Side-chain changes in a minibinder against PqqD

The target is coenzyme PQQ synthesis protein D (PqqD) from Paludibacterium: MEHDNPLDTVYEVNAKLDYEVDDRRIVTILRKQDHWIQRFARKLKLRIPAYRRTTMDDYASFVFLSIDGKRSVQDIGEVLAAQYGEQANPLFERLLVFLNHIEKSERFIVKKAVPHG

The starting design is a 92-residue minibinder: NLSIKDVMVKLIEGAGGIFTKKRIKKILKDLKKFLKKRYKDNKKLYKKFVKIIDQFEEEVLEMLEKGASNEELEEMFYEFKNLLADFEEQNQ

Predicted structure:
Amino acid sequence: MEHDNPLDTVYEVNAKLDYEVDDRRIVTILRKQDHWIQRFARKLKLRIPAYRRTTMDDYASFVFLSIDGKRSVQDIGEVLAAQYGEQANPLFERLLVFLNHIEKSERFIVKKAVPHG
Amino acid sequence: NLSIKDVMVKLIEGAGGIFTKKRIKKILKDLKKFLKKRYKDNKKLYKKFVKIIDQFEEEVLEMLEKGASNEELEEMFYEFKNLLADFEEQNQ
Repeated sequence: MEHDNPLDTVYEVNAKLDYEVDDRRIVTILRKQDHWIQRFARKLKLRIPAYRRTTMDDYASFVFLSIDGKRSVQDIGEVLAAQYGEQANPLFERLLVFLNHIEKSERFIVKKAVPHG
Repeated sequence: NLSIKDVMVKLIEGAGGIFTKKRIKKILKDLKKFLKKRYKDNKKLYKKFVKIIDQFEEEVLEMLEKGASNEELEEMFYEFKNLLADFEEQNQ
């Protein structure tokens, strides 16, 4: 719904996504390359890794680990503010930009279907 | 100063989740236009991008002809986005 408040959105982690969390709670996303893209790259003599590794910084890791299929963006913002205080500002502008990026550009997360209770 | 990834995401989203032959060709044509401007002073690199894009066009149109779903075709575009970004980074 285009008119819904974006702070009410609930995300969940893409079910196909593998990730690691280290002892400092830093997230590294591990994404296996599809078989066809590997063949395509070999045909053109291009170098691509068998796995793509993306290590998130402290803020990104905290936000990613807060996504549980239950918390709305509003809920995530509240825990983010509690953890980082002023360093999270501008709270919802920064959070929404980040969530949109990891949803649309990276496809790490997806919007949960219609929240009905 | 948009990145290749940013441009690709915009172009993919412009298809509206439906990947016809016409829309696929338009995405790839617009991508070539962007790269031509970006690499106007490096024709050798631009030609390498065009070769890669033309081979991808062949692959994705073949998958469309075989009846691949819009979701499968979209996934191919996102994988291709990442490959192009890697290629650009390796060839700066």

The site includes a hydrophobic patch, formed by the target's helical Trp36, Ile37, Phe40, Ala41 and Leu44 and its loop residues Leu46 and Ile48, along with charged residues such as Arg52 and Arg107. The binder meets it with helices 3 and 4. All structures and binding outcomes here come from computation, not experiment. Each mutant is made from, and compared with, the best design so far, called the template. Changes always refer to the binder.

(1) E74H/L83E is predicted to destabilize the complex severely. In helix 4 of the template, Leu83 lies against target Ile37, Phe40, Ala41, Leu46 and Ile48, while Glu74 pairs with target Arg107. The mutant cannot be placed reliably, but burying a carboxylate in that nonpolar patch is a likely cause.

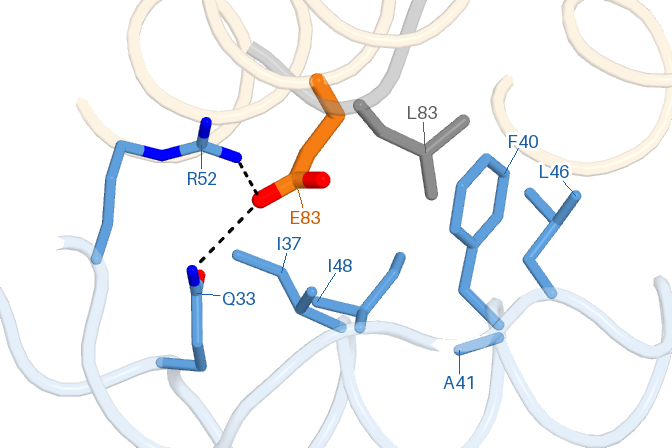
L83E near target Ile37, Phe40, Ala41, Leu46 and Ile48, with the old side chain gray, the new one orange and the target's residues blue. Here and below, any dashes link polar atoms that lie close in one sampled model; the text goes by what most predictions agree on, which may be fewer bonds.

(2) K5R/E59R/E74L leaves predicted binding about level, and the template stays. Arg59 in helix 3 reaches target Trp36 but approaches the like charge of Arg39, and Arg5 in helix 1 similarly nears target Arg52. Leu74 can only rest against target Arg107, although binder Glu71 takes up a salt bridge there, perhaps compensating.

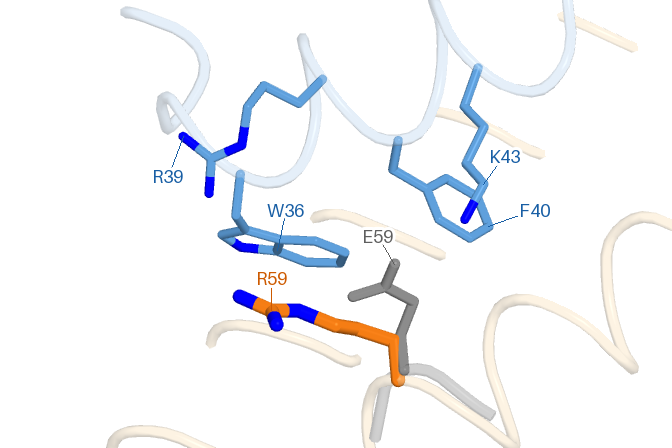
E59R with target Trp36, Arg39, Phe40 and Lys43.

(3) E74Q/Y78D/D86F comes out behind in the prediction. Phe86, in helix 4, trades the salt bridge to target Arg52 for packing on Ile48 and Pro49. Asp78 pairs with target Arg107 but gives up the tyrosine's hydrogen bond to the Lys104 backbone, and binder positions 74 and 75 lose their bridges to Arg107. The new contacts apparently do not repay these losses.

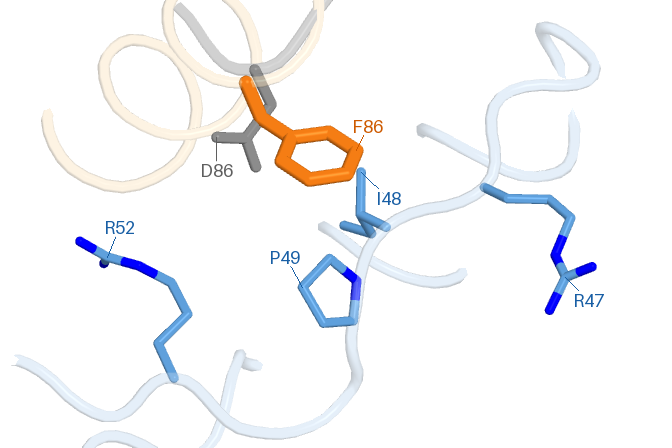
D86F with target Arg47, Ile48, Pro49 and Arg52.

(4) With V9I/D86E, the modelled interaction gets weaker. Ile9 in helix 1 packs against target Ser105, which valine only grazed, and Glu86 keeps the bridge to target Arg52 while reaching Ile48 and Pro49. Binder Glu79 moves near the like-charged target Asp34, but the contacts offer no clear explanation.

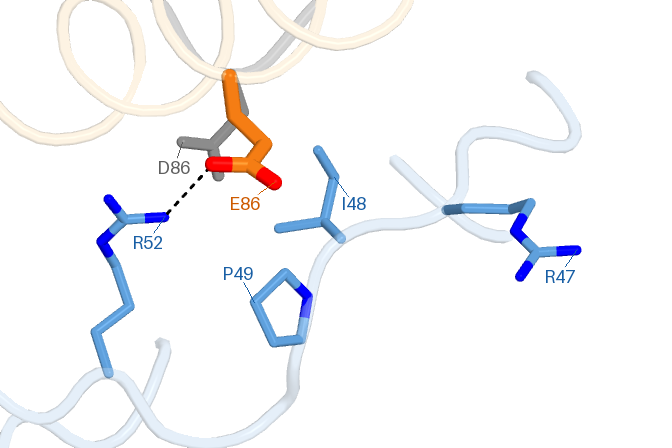
D86E beside target Arg47, Ile48, Pro49 and Arg52.

(5) Predicted binding is also weaker for K5L/V9I/D86T. Leu5 loses the lysine's faint contact with target Glu106, and Thr86 touches target Ile48 but has no charge to offer Arg52. Because V9I appears in both this mutant and the previous one, position 86 cannot take the blame alone.

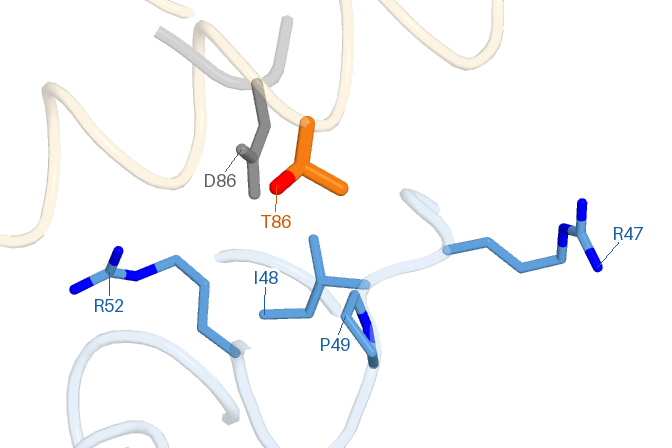
D86T near target Arg47, Ile48, Pro49 and Arg52.

(6) K51E/F80L falls far behind in the prediction. Glu51 in helix 3 settles against target Leu44, but Leu80 in helix 4 loses the contact that phenylalanine made with target Phe40. Binder Leu83 also lets go of target Ile37, suggesting that the hydrophobic center has loosened.

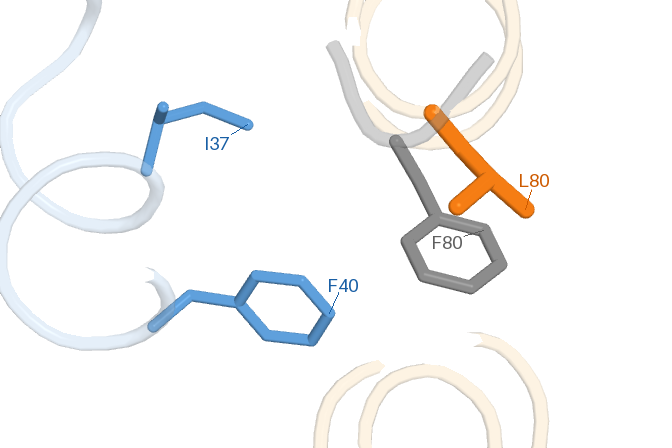
F80L with target Ile37 and Phe40.

(7) F56Y/F80A is predicted to destabilize the complex. Tyr56 in helix 3 preserves the packing on target Trp36 and Phe40, whereas Ala80 no longer reaches Phe40. The missing ring is again a plausible cause, although the penalty is smaller than in the leucine mutant, so side-chain size alone does not account for it.

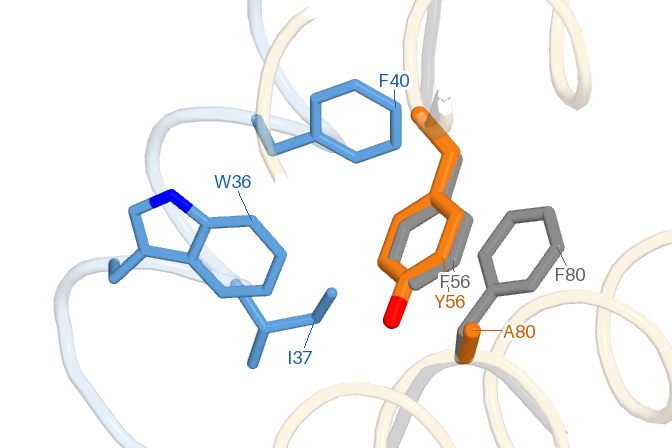
F56Y/F80A with target Trp36, Ile37 and Phe40.

(8) D41G/N70D makes essentially no difference to predicted binding, and neither change is kept. Binder position 41 lies in a loop and position 70 in helix 4, and neither has a lasting contact with the target before or after.

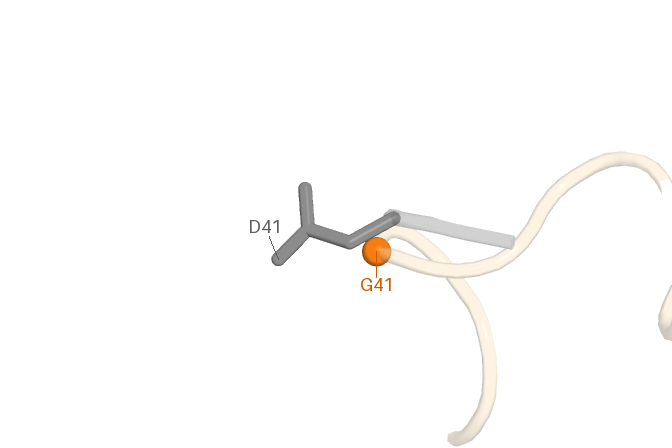
D41G, with no target residue close enough to be drawn.

(9) E75D/Y78F comes out ahead in the prediction and becomes the template. In helix 4, the shorter Asp75 retains the salt bridge to target Arg107. Phe78 gives up the hydrogen bond to the target's Lys104 backbone but packs against Arg31 and Glu106 as well as Arg107. Binder Glu59 also gains a bridge to target Lys43. A ring lying along the nonpolar stems of charged side chains may be worth more here than the hydroxyl.

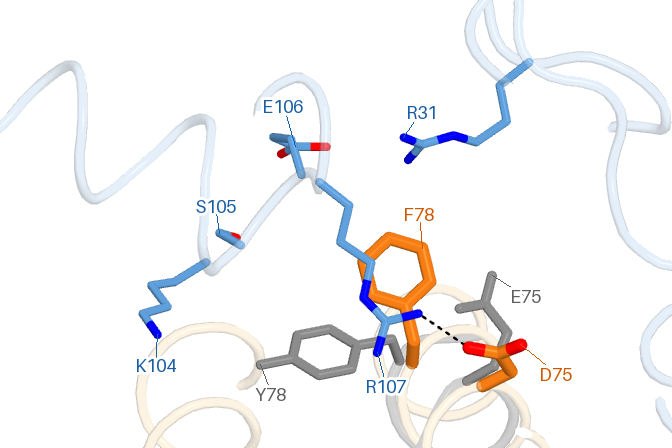
Y78F/E75D with target Arg31, Lys104, Ser105, Glu106 and Arg107.

(10) The modelled interaction gets much weaker with F56L/F80Y. Leu56 holds on to target Phe40 but loses Trp36, while Tyr80 shifts from Phe40 to Trp36. Binder Phe78 also leaves target Arg31. Even conservative replacements seem to upset the fit of this aromatic cluster.

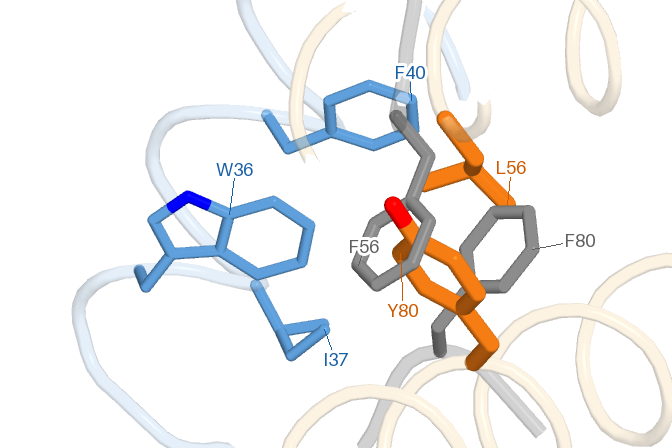
F80Y/F56L with target Trp36, Ile37 and Phe40.

(11) For F80Q/Q90Y, predicted binding is far weaker. Gln80 still touches target Phe40, but with a polar amide in place of a ring. Tyr90, near the end of helix 4, exchanges a hydrogen bond to the target's Arg47 backbone for packing on Pro49. Taken together, the mutants at position 80 suggest that mere contact is no substitute for the fit of phenylalanine.

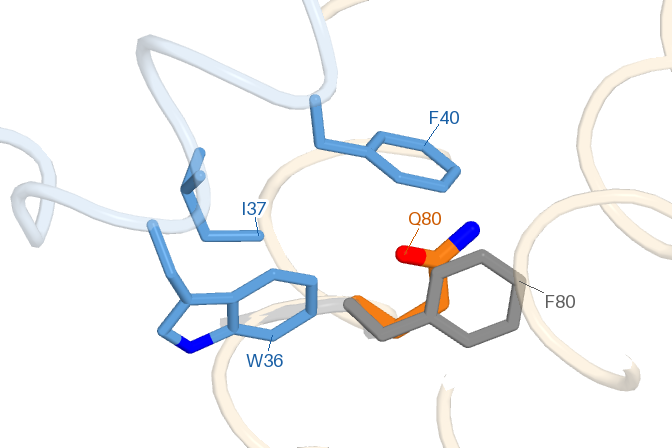
F80Q with target Trp36, Ile37 and Phe40.

(12) K5Y/Q55E/L83F is predicted to stabilize the complex, and all three changes are carried forward. Phe83 keeps the leucine's hydrophobic partners and extends to target Leu44. Glu55 in helix 3 remains against target Phe40 and Leu44 while adding a salt bridge to Lys43. Tyr5 replaces the lysine's bridge to target Glu106, present in the current template, with hydrogen bonds to Glu106 and the Ser105 backbone. Any of these may contribute, and together they seem to outweigh binder Gln90's lost bond to target Arg47.

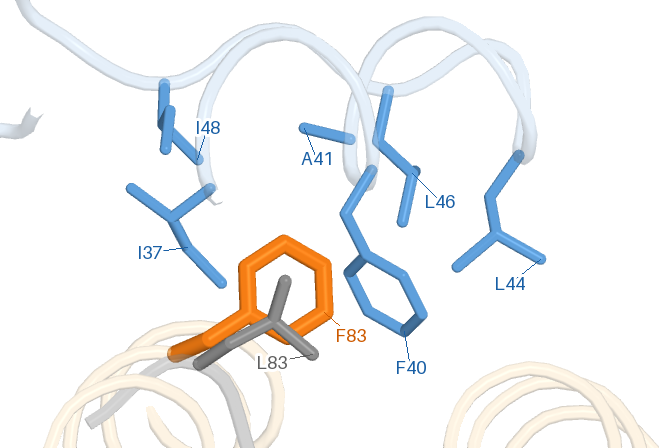
L83F among target Ile37, Phe40, Ala41, Leu44, Leu46 and Ile48.

(13) E79D/D86I drops well behind in the prediction. Asp79 in helix 4 adds a hydrogen bond to target Trp36, which glutamate simply packed against, but sits close to the negative Asp34. Ile86 cannot pair with target Arg52, although binder Glu89 does so instead. Repulsion and the displaced salt bridge may both count.

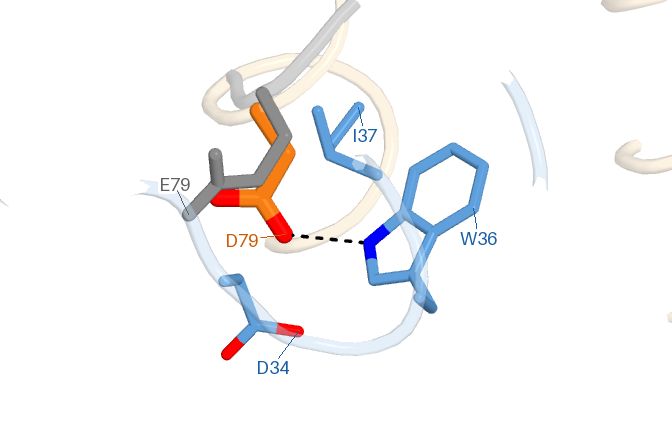
E79D with target Asp34, Trp36 and Ile37.

(14) E55D/F56Q sharply weakens the modelled interaction. No dependable binding arrangement emerges, so only the old contacts offer clues. The shorter aspartate may not span target Phe40, Lys43 and Leu44 as Glu55 does, and glutamine removes the ring that lay against target Trp36 and Phe40.

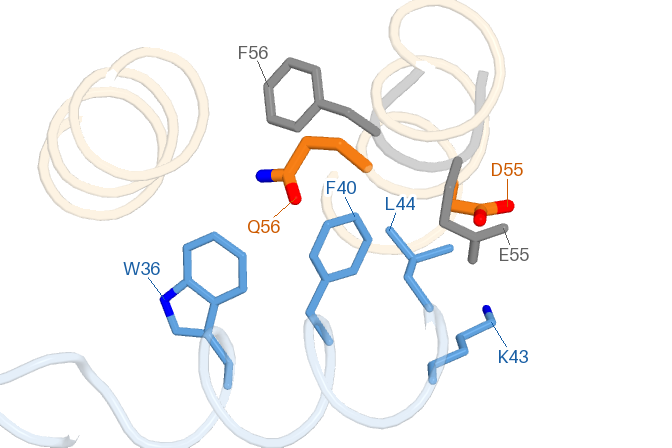
E55D/F56Q with target Trp36, Phe40, Lys43 and Leu44.

(15) K51L/E59F is predicted to destabilize the complex greatly, and its placement is likewise uncertain. In the template, Lys51 only brushes target Leu44, while Glu59 touches target Phe40 and pairs with Lys43. Phenylalanine cannot make that pair, but an earlier mutant tolerated Arg59, so bulk or the change at 51 may matter as much as the lost charge.

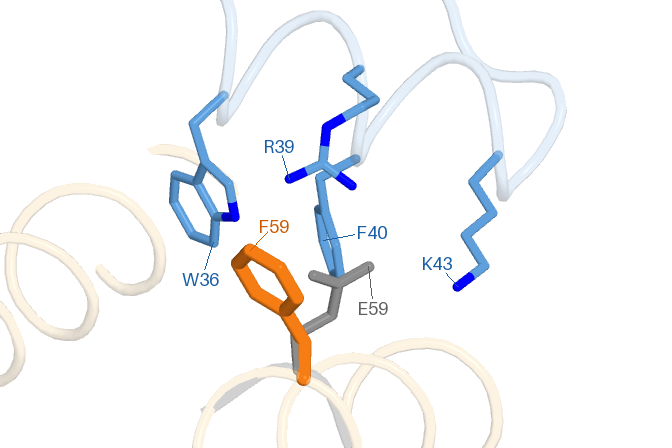
E59F laid onto the earlier design's pose, with target Trp36, Arg39, Phe40 and Lys43.

(16) With E13R/E79Q/K81R, predicted binding is stronger, and this mutant becomes the template. The neutral Gln79 stays against target Trp36 and hydrogen-bonds to Asp34, a neighbor that an acid would tend to repel. Arg81 in helix 4 keeps the lysine's bond to the target's Ser105 backbone and adds a salt bridge to Glu106. Binder Tyr5 now reaches target His101, while position 13 in helix 1 remains out of contact. Better matching of the target's acids is a reasonable explanation, even though binder Asp75 now lies near Asp34.

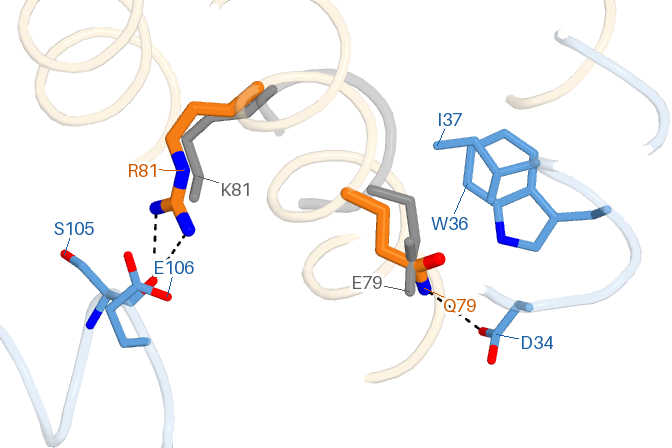
E79Q/K81R with target Asp34, Trp36, Ile37, Ser105 and Glu106.

(17) M76D/F83S/F87Y trails far behind in the prediction. Ser83 scarcely reaches the patch that phenylalanine filled, and binder Phe56 loses target Phe40. Asp76 hydrogen-bonds to target Trp36, where methionine packed, but brings a negative charge near Asp34. Tyr87 preserves the contact with target Leu46. The emptied hydrophobic patch is probably the main cost.

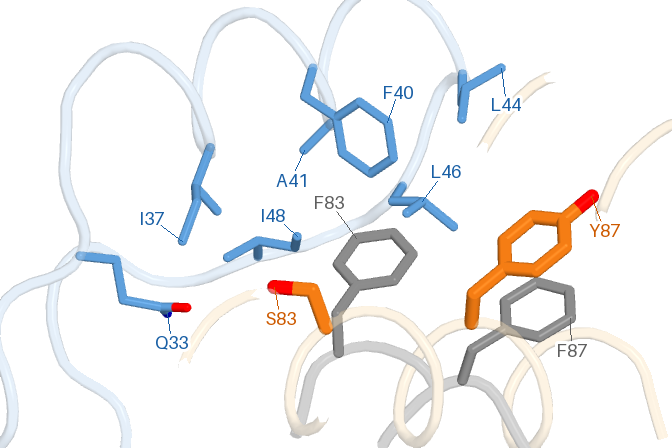
F83S/F87Y with target Ile37, Phe40, Ala41, Leu44, Leu46 and Ile48.

(18) The modelled interaction gets much weaker with I52L/E71Y/D75V. Leu52 in helix 3 meets target Phe40 and Leu44 just as isoleucine did. Tyr71 loses the glutamate's marginal contact with target Arg107, and Val75 gives up a salt bridge to it. Losing both acids may cost more than is gained by easing the repulsion from target Asp34.

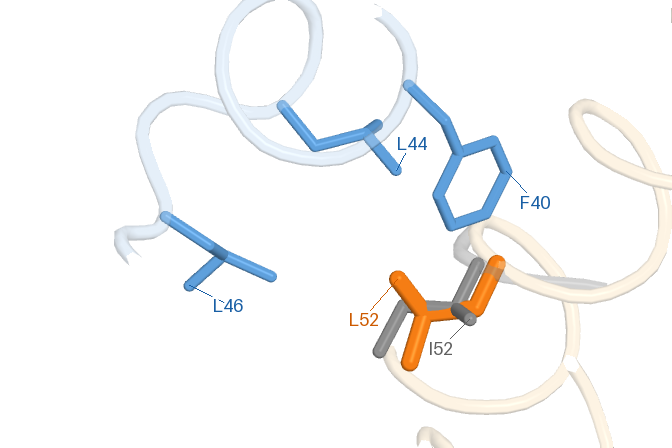
I52L with target Phe40, Leu44 and Leu46.

(19) I52T/E71L/D86E also gives far weaker predicted binding. Thr52 still touches target Phe40 and Leu44, Leu71 remains at the fringe of target Arg107, and Glu86 keeps the bridge to target Arg52. Binder Glu55 loses target Leu44, but the contacts explain little of so large a drop. This mutant and the previous one both replace Ile52 and Glu71, so either residue could matter.

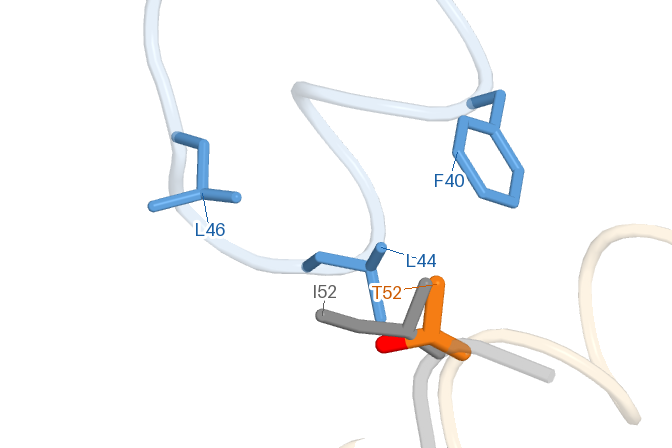
I52T beside target Phe40, Leu44 and Leu46.

The best design is mutant 16, which carries K5Y/E13R/Q55E/E75D/Y78F/E79Q/K81R/L83F. Its interface is modelled with confidence, and its predicted binding is much stronger than that of the starting design.

Its sequence is: NLSIYDVMVKLIRGAGGIFTKKRIKKILKDLKKFLKKRYKDNKKLYKKFVKIIDEFEEEVLEMLEKGASNEELEDMFFQFRNFLADFEEQNQ

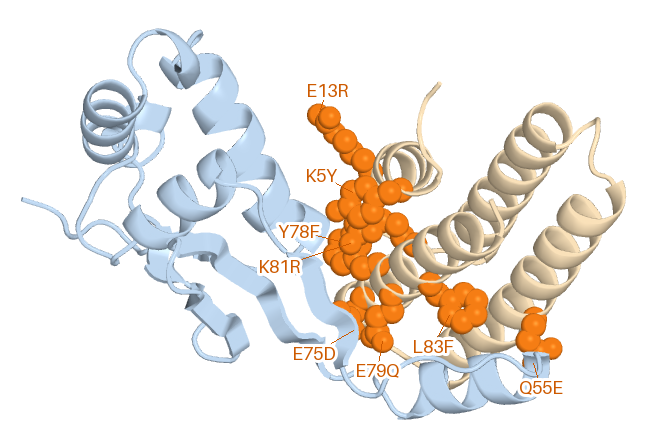
The whole final complex, with the target pale blue, the binder pale orange and side chains that differ from the start as orange spheres.

Against this target, the predictions favor a closely fitted hydrophobic center. Binder Phe83 covers the patch from target Ile37 to Ile48, Phe56 and Phe80 meet target Phe40, and Ile52, Met76 and Phe87 cover target Leu44, Trp36 and Leu46, respectively. Around this center, they favor acids facing the target's basic residues: Glu55 and Glu59 toward Lys43 and Arg39, Glu74 and Asp75 toward Arg107, and Asp86 toward Arg52. Binder Phe78 supplies a ring beside target Arg107, Gln79 a neutral amide beside Asp34, and Tyr5 and Arg81 hydrogen-bond donors toward His101, Ser105 and Glu106.

The predictions disfavor small or charged residues at binder position 83, the tested replacements of Phe80 and Asp86, and aspartate at 76 or 79 near target Asp34. Since every mutant combines changes, these preferences are inferred from patterns and are not isolated effects of single residues.